# Editing a nanobody against a bacterial MoaD/ThiS family protein

The target is a bacterial member of the MoaD/ThiS family, a group of small sulfur carriers with a ubiquitin-like fold.

Target sequence: MSKISETAADKPHKEIILEYYGAIRESRGISRESVMTCAEDIDELFKELASQNLIPYPRNILSVAINDEFGSFSSVIKNGDKVVFMTPVAGG

Starting nanobody, 116 residues: QVQLVESGGGLVQPGGRLRLSCAASGFIRNIFLVQWYRQSPGTERELVAAIFIFNGVTDYGDSVKGRFTISRDNAKTTVYLEMNSLKPEDTATYYCSARRRSREYWGRGTQVTVSS

The site spanned strands bearing Glu19, Ala65, Lys82, Val84 and Met86, loops bearing Tyr21, Asn67 to Phe70 and Val89, and a helix bearing Arg25 and Glu26. The nanobody met it with all three binding loops (CDR1 to CDR3) and some framework. Numbering is sequential along each chain.

Every structure and outcome here was computed, and none was measured. Each design was made from, and compared with, the best so far, called the baseline. All edits were to the nanobody.

## Valine 57 to leucine, serine 102 to arginine

This pair was predicted to boost binding. In CDR2, the longer Leu57 kept valine's contact with the target's Val89 and also reached Met86. In CDR3, Arg102 retained the backbone hydrogen bond to the target's Asp68 while packing against and hydrogen bonding to Asn67. Neighboring Arg101 gained contact with the target's Glu69. Either edit could have helped, and both entered the baseline.

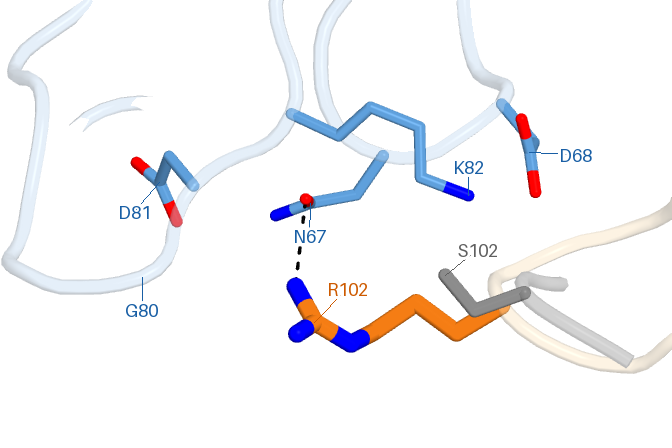
Serine 102 to arginine near the target's Asn67 and Asp68, with the old side chain gray, the new one orange and target residues blue. These views use one predicted model apiece and draw its polar contacts as dashes; the description keeps to bonds found in a majority of the models.

## Phenylalanine 54 to leucine, aspartate 59 to isoleucine, arginine 99 to lysine

Predicted affinity was far lower, and the complex could not be modelled with confidence. In CDR2, Phe54 had covered the target's Phe70 and Met86, while Asp59 had formed a salt bridge with Arg25 and a hydrogen bond to the Gly22 backbone. Isoleucine can form neither bond. In CDR3, Arg99 had paired with the target's Glu19 and Asp68; lysine keeps the charge but has less reach. The baseline stayed.

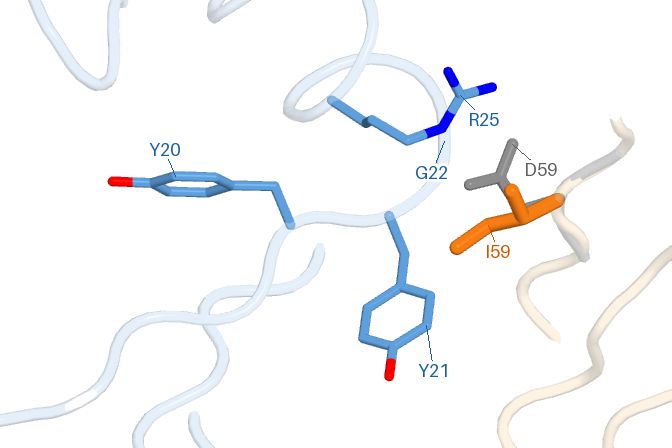
Aspartate 59 to isoleucine, overlaid on the earlier pose, with the target's Tyr21, Gly22 and Arg25.

## Phenylalanine 32 to leucine, arginine 102 to glycine

These edits were expected to enhance affinity. Leu32 in CDR1 stayed against the target's Ala65 and Asp68 but exchanged Glu69 for Phe70, a better partner for a hydrocarbon side chain. Gly102 and Arg101 formed backbone-to-backbone hydrogen bonds with the target's Asn67 and Asp68, respectively, suggesting that this part of CDR3 could grip through its main chain. The nanobody's Phe52 gained contact with Val84, although Leu57 left Val89. Both edits were carried forward.

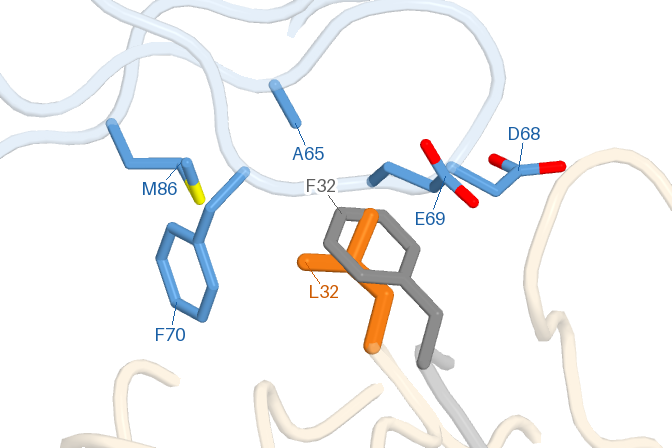
Phenylalanine 32 to leucine beside the target's Ala65, Asp68, Glu69 and Phe70.

## Glycine 56 to isoleucine, leucine 57 to valine, arginine 99 to glutamate

This design was expected to be a much weaker binder. Glu99 formed a salt bridge with the target's Lys82, but gave up the one with Glu19 and put negative charge beside Asp68. The backbone bonds of nanobody residues 101 and 102 also disappeared. In CDR2, Ile56 found no stable partner, and Val57 touched the target's Thr87 instead of Met86. The charge reversal was a plausible cause, though not isolated. No edit was kept.

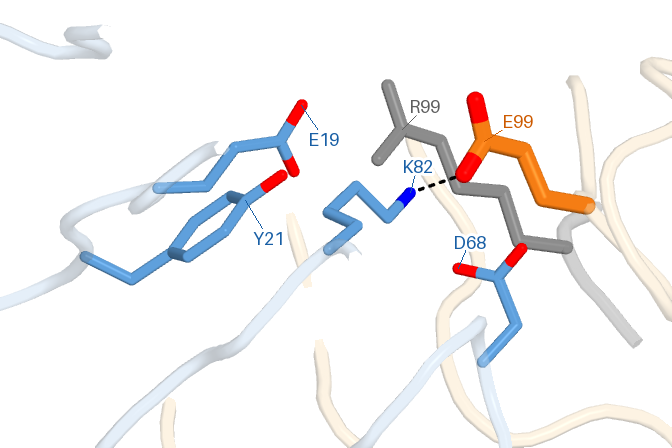
Arginine 99 to glutamate among the target's Glu19, Asp68 and Lys82.

## Asparagine 55 to arginine, glycine 56 to phenylalanine, aspartate 59 to tyrosine

Together, these CDR2 edits were predicted to diminish binding sharply, leaving no reliable pose. Asn55 had rested on the target's Val89, which Gly56 only grazed. Larger side chains may have crowded the loop, and Tyr59 lacked the charge to pair with the target's Arg25. The baseline was unchanged.

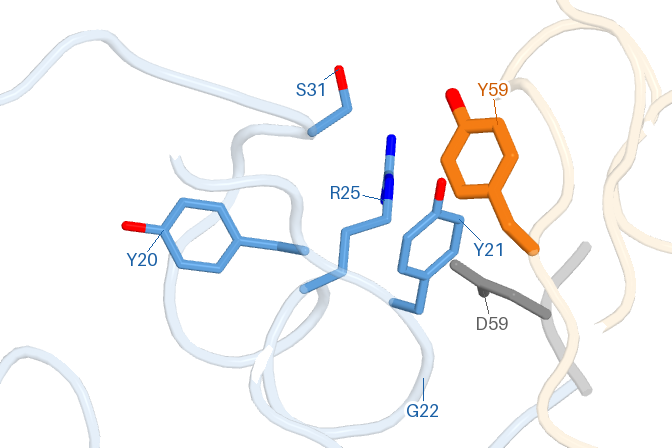
Aspartate 59 to tyrosine near the target's Tyr21, Gly22 and Arg25.

## Phenylalanine 54 to tryptophan, arginine 101 to lysine

Predicted affinity was lower with this pair. Trp54 kept the target's Phe70 but lost phenylalanine's contacts with Ser63 and Met86. Lys101 still touched the target's Glu69, but without the salt bridge arginine had made there or the backbone bond to Asp68. Even chemically similar replacements could evidently shed contacts, and both were dropped.

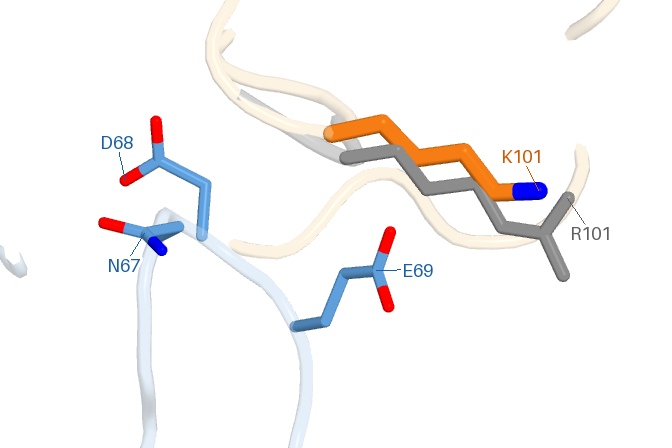
Arginine 101 to lysine beside the target's Asn67, Asp68 and Glu69.

## Phenylalanine 54 to tyrosine, arginine 99 to alanine

The edits were expected to reduce affinity greatly, and the binding orientation became uncertain. Alanine could not replace the salt bridge from Arg99 to the target's Glu19, while tyrosine added a polar hydroxyl to a ring that had lain against Phe70 and Met86. Either might have been costly; neither was retained.

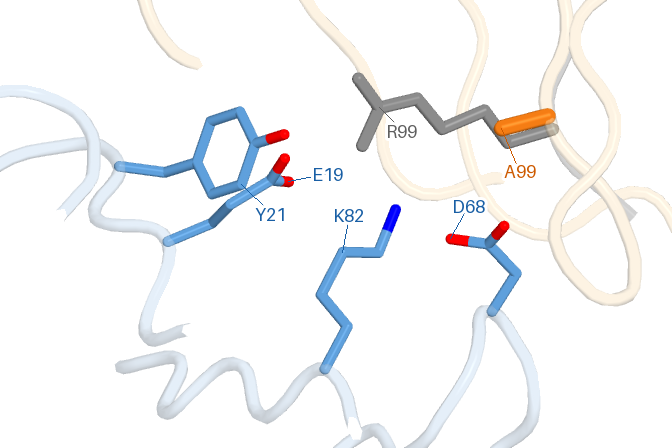
Arginine 99 to alanine with the target's Glu19, Tyr21, Asp68 and Lys82.

## Leucine 32 to glycine, leucine 33 to proline

These CDR1 edits were predicted to diminish binding. Pro33 preserved leucine's packing on the target's Tyr21, but Gly32 lost Ala65 and Phe70 and only brushed Asp68. The nanobody's Ile31 gained contacts with Asp68 and Glu69, and Gly102 bonded to Asp68. These apparently did not offset the lost backbone-to-backbone bonds in CDR3 or the loss of Phe52's contact with the target's Val84. The baseline held.

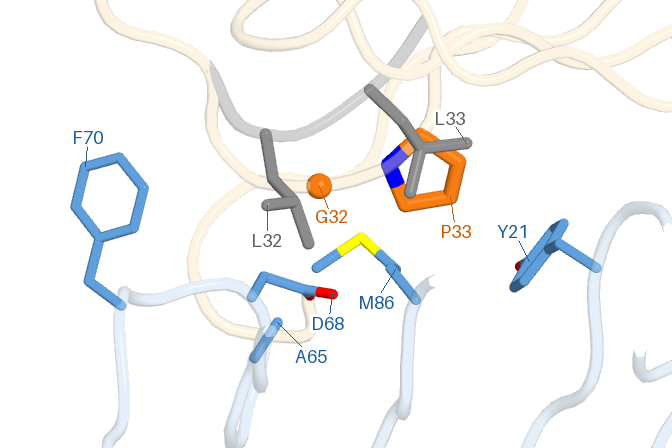
Leucine 32 to glycine and leucine 33 to proline near the target's Tyr21, Ala65, Asp68 and Phe70.

## Leucine 33 to phenylalanine, alanine 50 to valine, leucine 57 to proline

A much weaker binder was expected, with no dependable model of the complex. Leu33 and CDR2's Ala50 had both packed against the target's Tyr21, so enlarging them may have overfilled that space. Proline also constrained the backbone where Leu57 had met the target's Met86. The design was set aside.

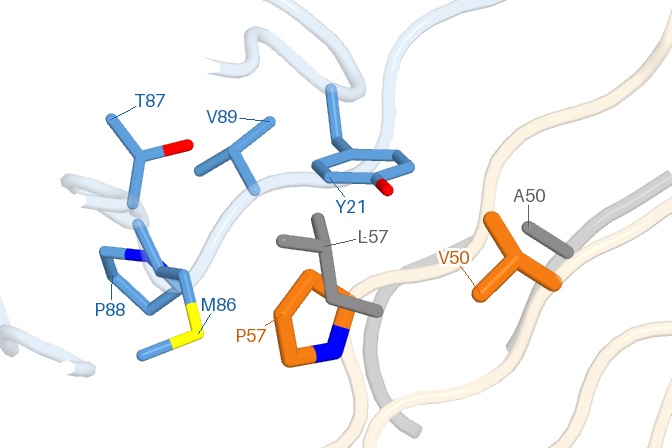
Leucine 57 to proline and alanine 50 to valine, with the target's Tyr21, Met86 and Val89.

## Glutamine 35 to leucine, alanine 50 to leucine, arginine 99 to serine

Predicted affinity fell steeply, and no convincing pose emerged. Gln35 in CDR1 had only skimmed the target's Tyr21, whereas Ala50 had sat against it, perhaps leaving little room for leucine. Ser99 removed the charge that had paired with the target's Glu19. The baseline remained.

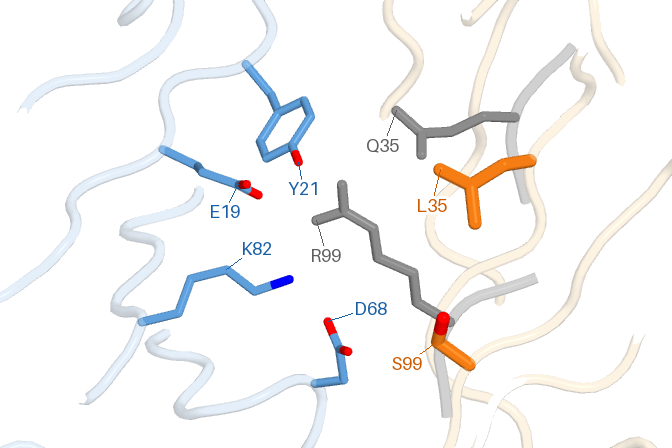
Arginine 99 to serine and glutamine 35 to leucine near the target's Glu19, Tyr21 and Asp68.

## Leucine 33 to arginine, leucine 57 to phenylalanine, arginine 101 to lysine

This combination was expected to reduce affinity markedly and could not be placed confidently on the target. It introduced charge where Leu33 had met the target's Tyr21, a rigid ring where Leu57 had met Met86, and a shorter side chain where Arg101 had paired with Glu69. Their separate effects were unresolved, and none was adopted.

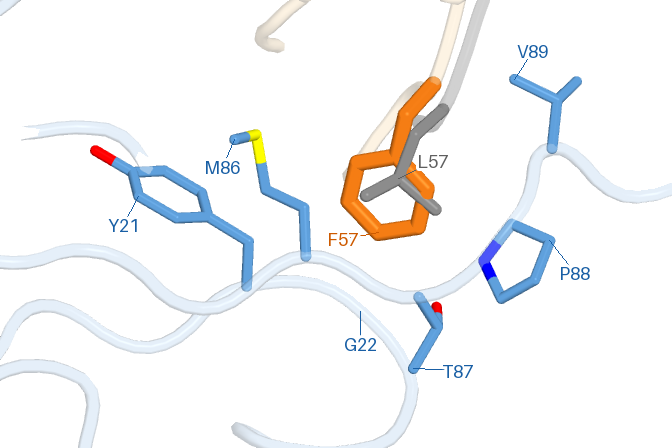
Leucine 57 to phenylalanine near the target's Met86, Thr87, Pro88 and Val89.

## Leucine 32 to histidine, threonine 58 to asparagine

The pair was predicted to diminish binding substantially. His32 kept the target's Asp68 but lost Ala65 and Phe70, suggesting a poor fit for a polar ring. In CDR2, Asn58 made only glancing contact with the target's Gly22, as threonine had. The nanobody's Phe52 left Val84, and Arg101 lost its backbone bond to Asp68, although Gly102 gained one. Both edits were discarded.

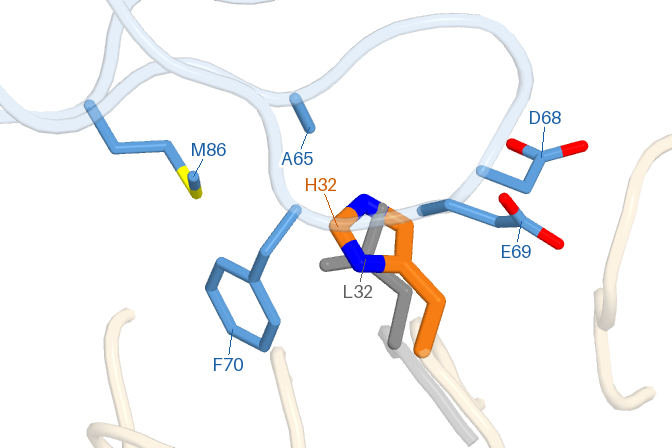
Leucine 32 to histidine beside the target's Ala65, Asp68 and Phe70.

## Isoleucine 28 to threonine, phenylalanine 54 to isoleucine, asparagine 55 to isoleucine

Predicted affinity was higher for this design. Ile54 kept the target's Phe70 while giving up Ser63 and Met86. Ile55 packed on Phe70 and Met86, whereas asparagine had touched Val89. Sharing this hydrophobic patch between neighboring branched side chains may have improved the fit. Position 28 in CDR1 had no lasting target contact before or after, so contacts could not explain any role it played. All three edits joined the baseline.

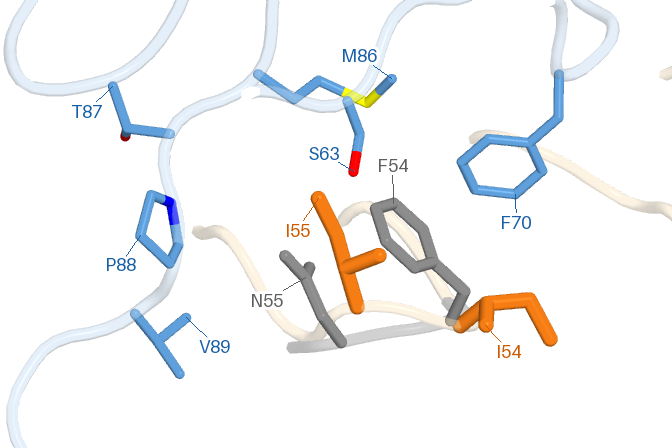
Asparagine 55 to isoleucine and phenylalanine 54 to isoleucine near the target's Phe70, Met86 and Val89.

## Phenylalanine 52 to tryptophan, isoleucine 54 to phenylalanine

These CDR2 edits were expected to yield a far weaker binder. Trp52 kept phenylalanine's contacts with the target's Tyr21, Val84 and Met86 and added Ala65, while position 54 stayed on Phe70. However, the nanobody's Leu32 lost Ala65 and touched Glu69, and Arg101 lost its backbone bond to Asp68. The larger ring at 52 may have displaced its neighbors. The baseline stood.

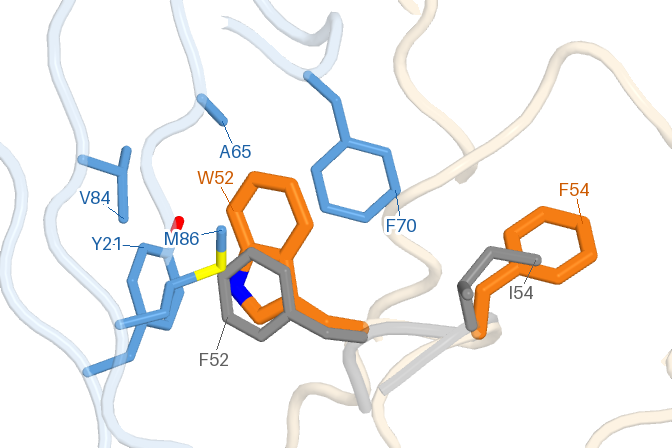
Phenylalanine 52 to tryptophan and isoleucine 54 to phenylalanine, with the target's Tyr21, Ala65, Phe70 and Met86.

## Aspartate 59 to leucine, glycine 102 to histidine

Predicted affinity dropped sharply, with no trustworthy pose. Leucine removed the like charge near the target's Glu26, but could not reproduce aspartate's bonds to Arg25 and Gly22. His102 added bulk where glycine had bonded to the target's Asn67, although arginine had been accommodated there earlier. Neither edit was carried forward.

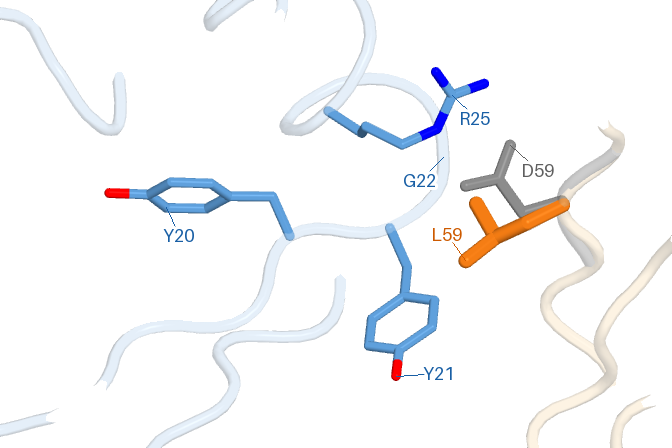
Aspartate 59 to leucine, superimposed on the earlier pose, near the target's Gly22 and Arg25.

## Leucine 32 to glutamine, aspartate 59 to leucine, arginine 101 to tyrosine

These edits were predicted to diminish binding severely, and the arrangement of the complex was unresolved. Gln32 brought a polar amide where leucine had met the target's Ala65 and Phe70. Leu59 and Tyr101 removed the charges that had paired with the target's Arg25 and Glu69. The baseline was retained.

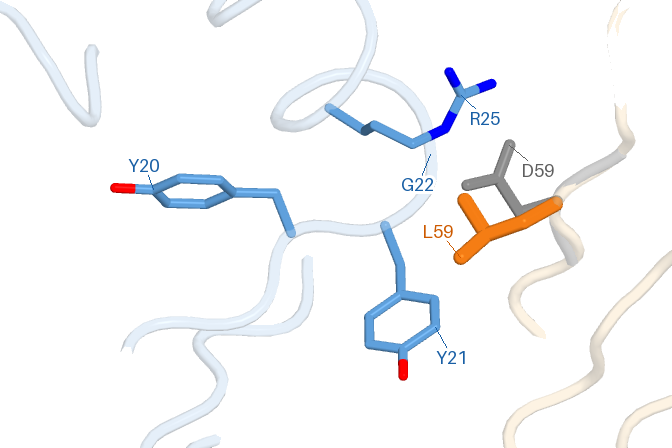
Aspartate 59 to leucine, placed on the earlier pose, with the target's Tyr20, Tyr21, Gly22 and Arg25.

## The resulting nanobody

The best design differed from the start by Thr28, Leu32, Ile54, Ile55, Leu57 and Gly102. Its predicted affinity was far higher than the starting nanobody's, and its interface was modelled with confidence.

Final sequence: QVQLVESGGGLVQPGGRLRLSCAASGFTRNILLVQWYRQSPGTERELVAAIFIIIGLTDYGDSVKGRFTISRDNAKTTVYLEMNSLKPEDTATYYCSARRRGREYWGRGTQVTVSS

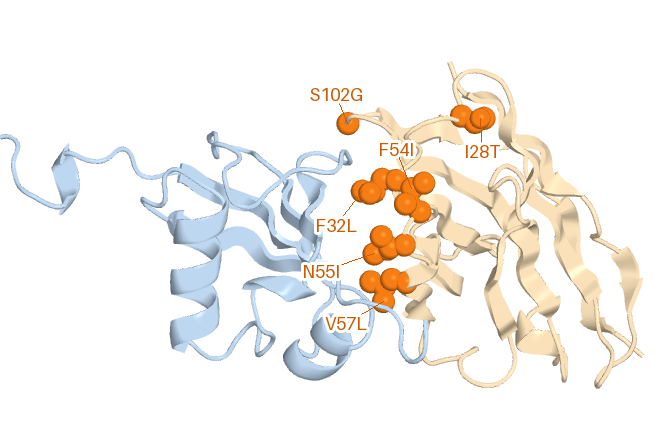
The final complex, with the target pale blue, the nanobody pale orange and side chains that differ from the start as orange spheres.

## What this target wants from a binder

Because edits always came in groups, preferences at single positions are inferences. The predictions favored a hydrophobic center of moderate bulk: nanobody Leu33 and a small Ala50 against the target's Tyr21; Phe52 across Tyr21, Val84 and Met86; Leu32 against Ala65 and Phe70; and Ile54, Ile55 and Leu57 over the Phe70 and Met86 patch.

Around it, they favored matched charges, with nanobody Asp59 facing the target's Arg25, Arg99 facing Glu19, Arg101 facing Glu69 and framework Lys65 facing Glu26. Backbone hydrogen bonds from nanobody Tyr60, Arg101 and Gly102 to the target's Arg25, Asp68 and Asn67 completed the interface.

Above all, the predictions argued against replacing Asp59 or Arg99, since every design that did so had far lower predicted affinity. They also disfavored replacing Arg101, putting glycine or a polar residue at 32, enlarging position 50, and placing tryptophan at 52 or 54.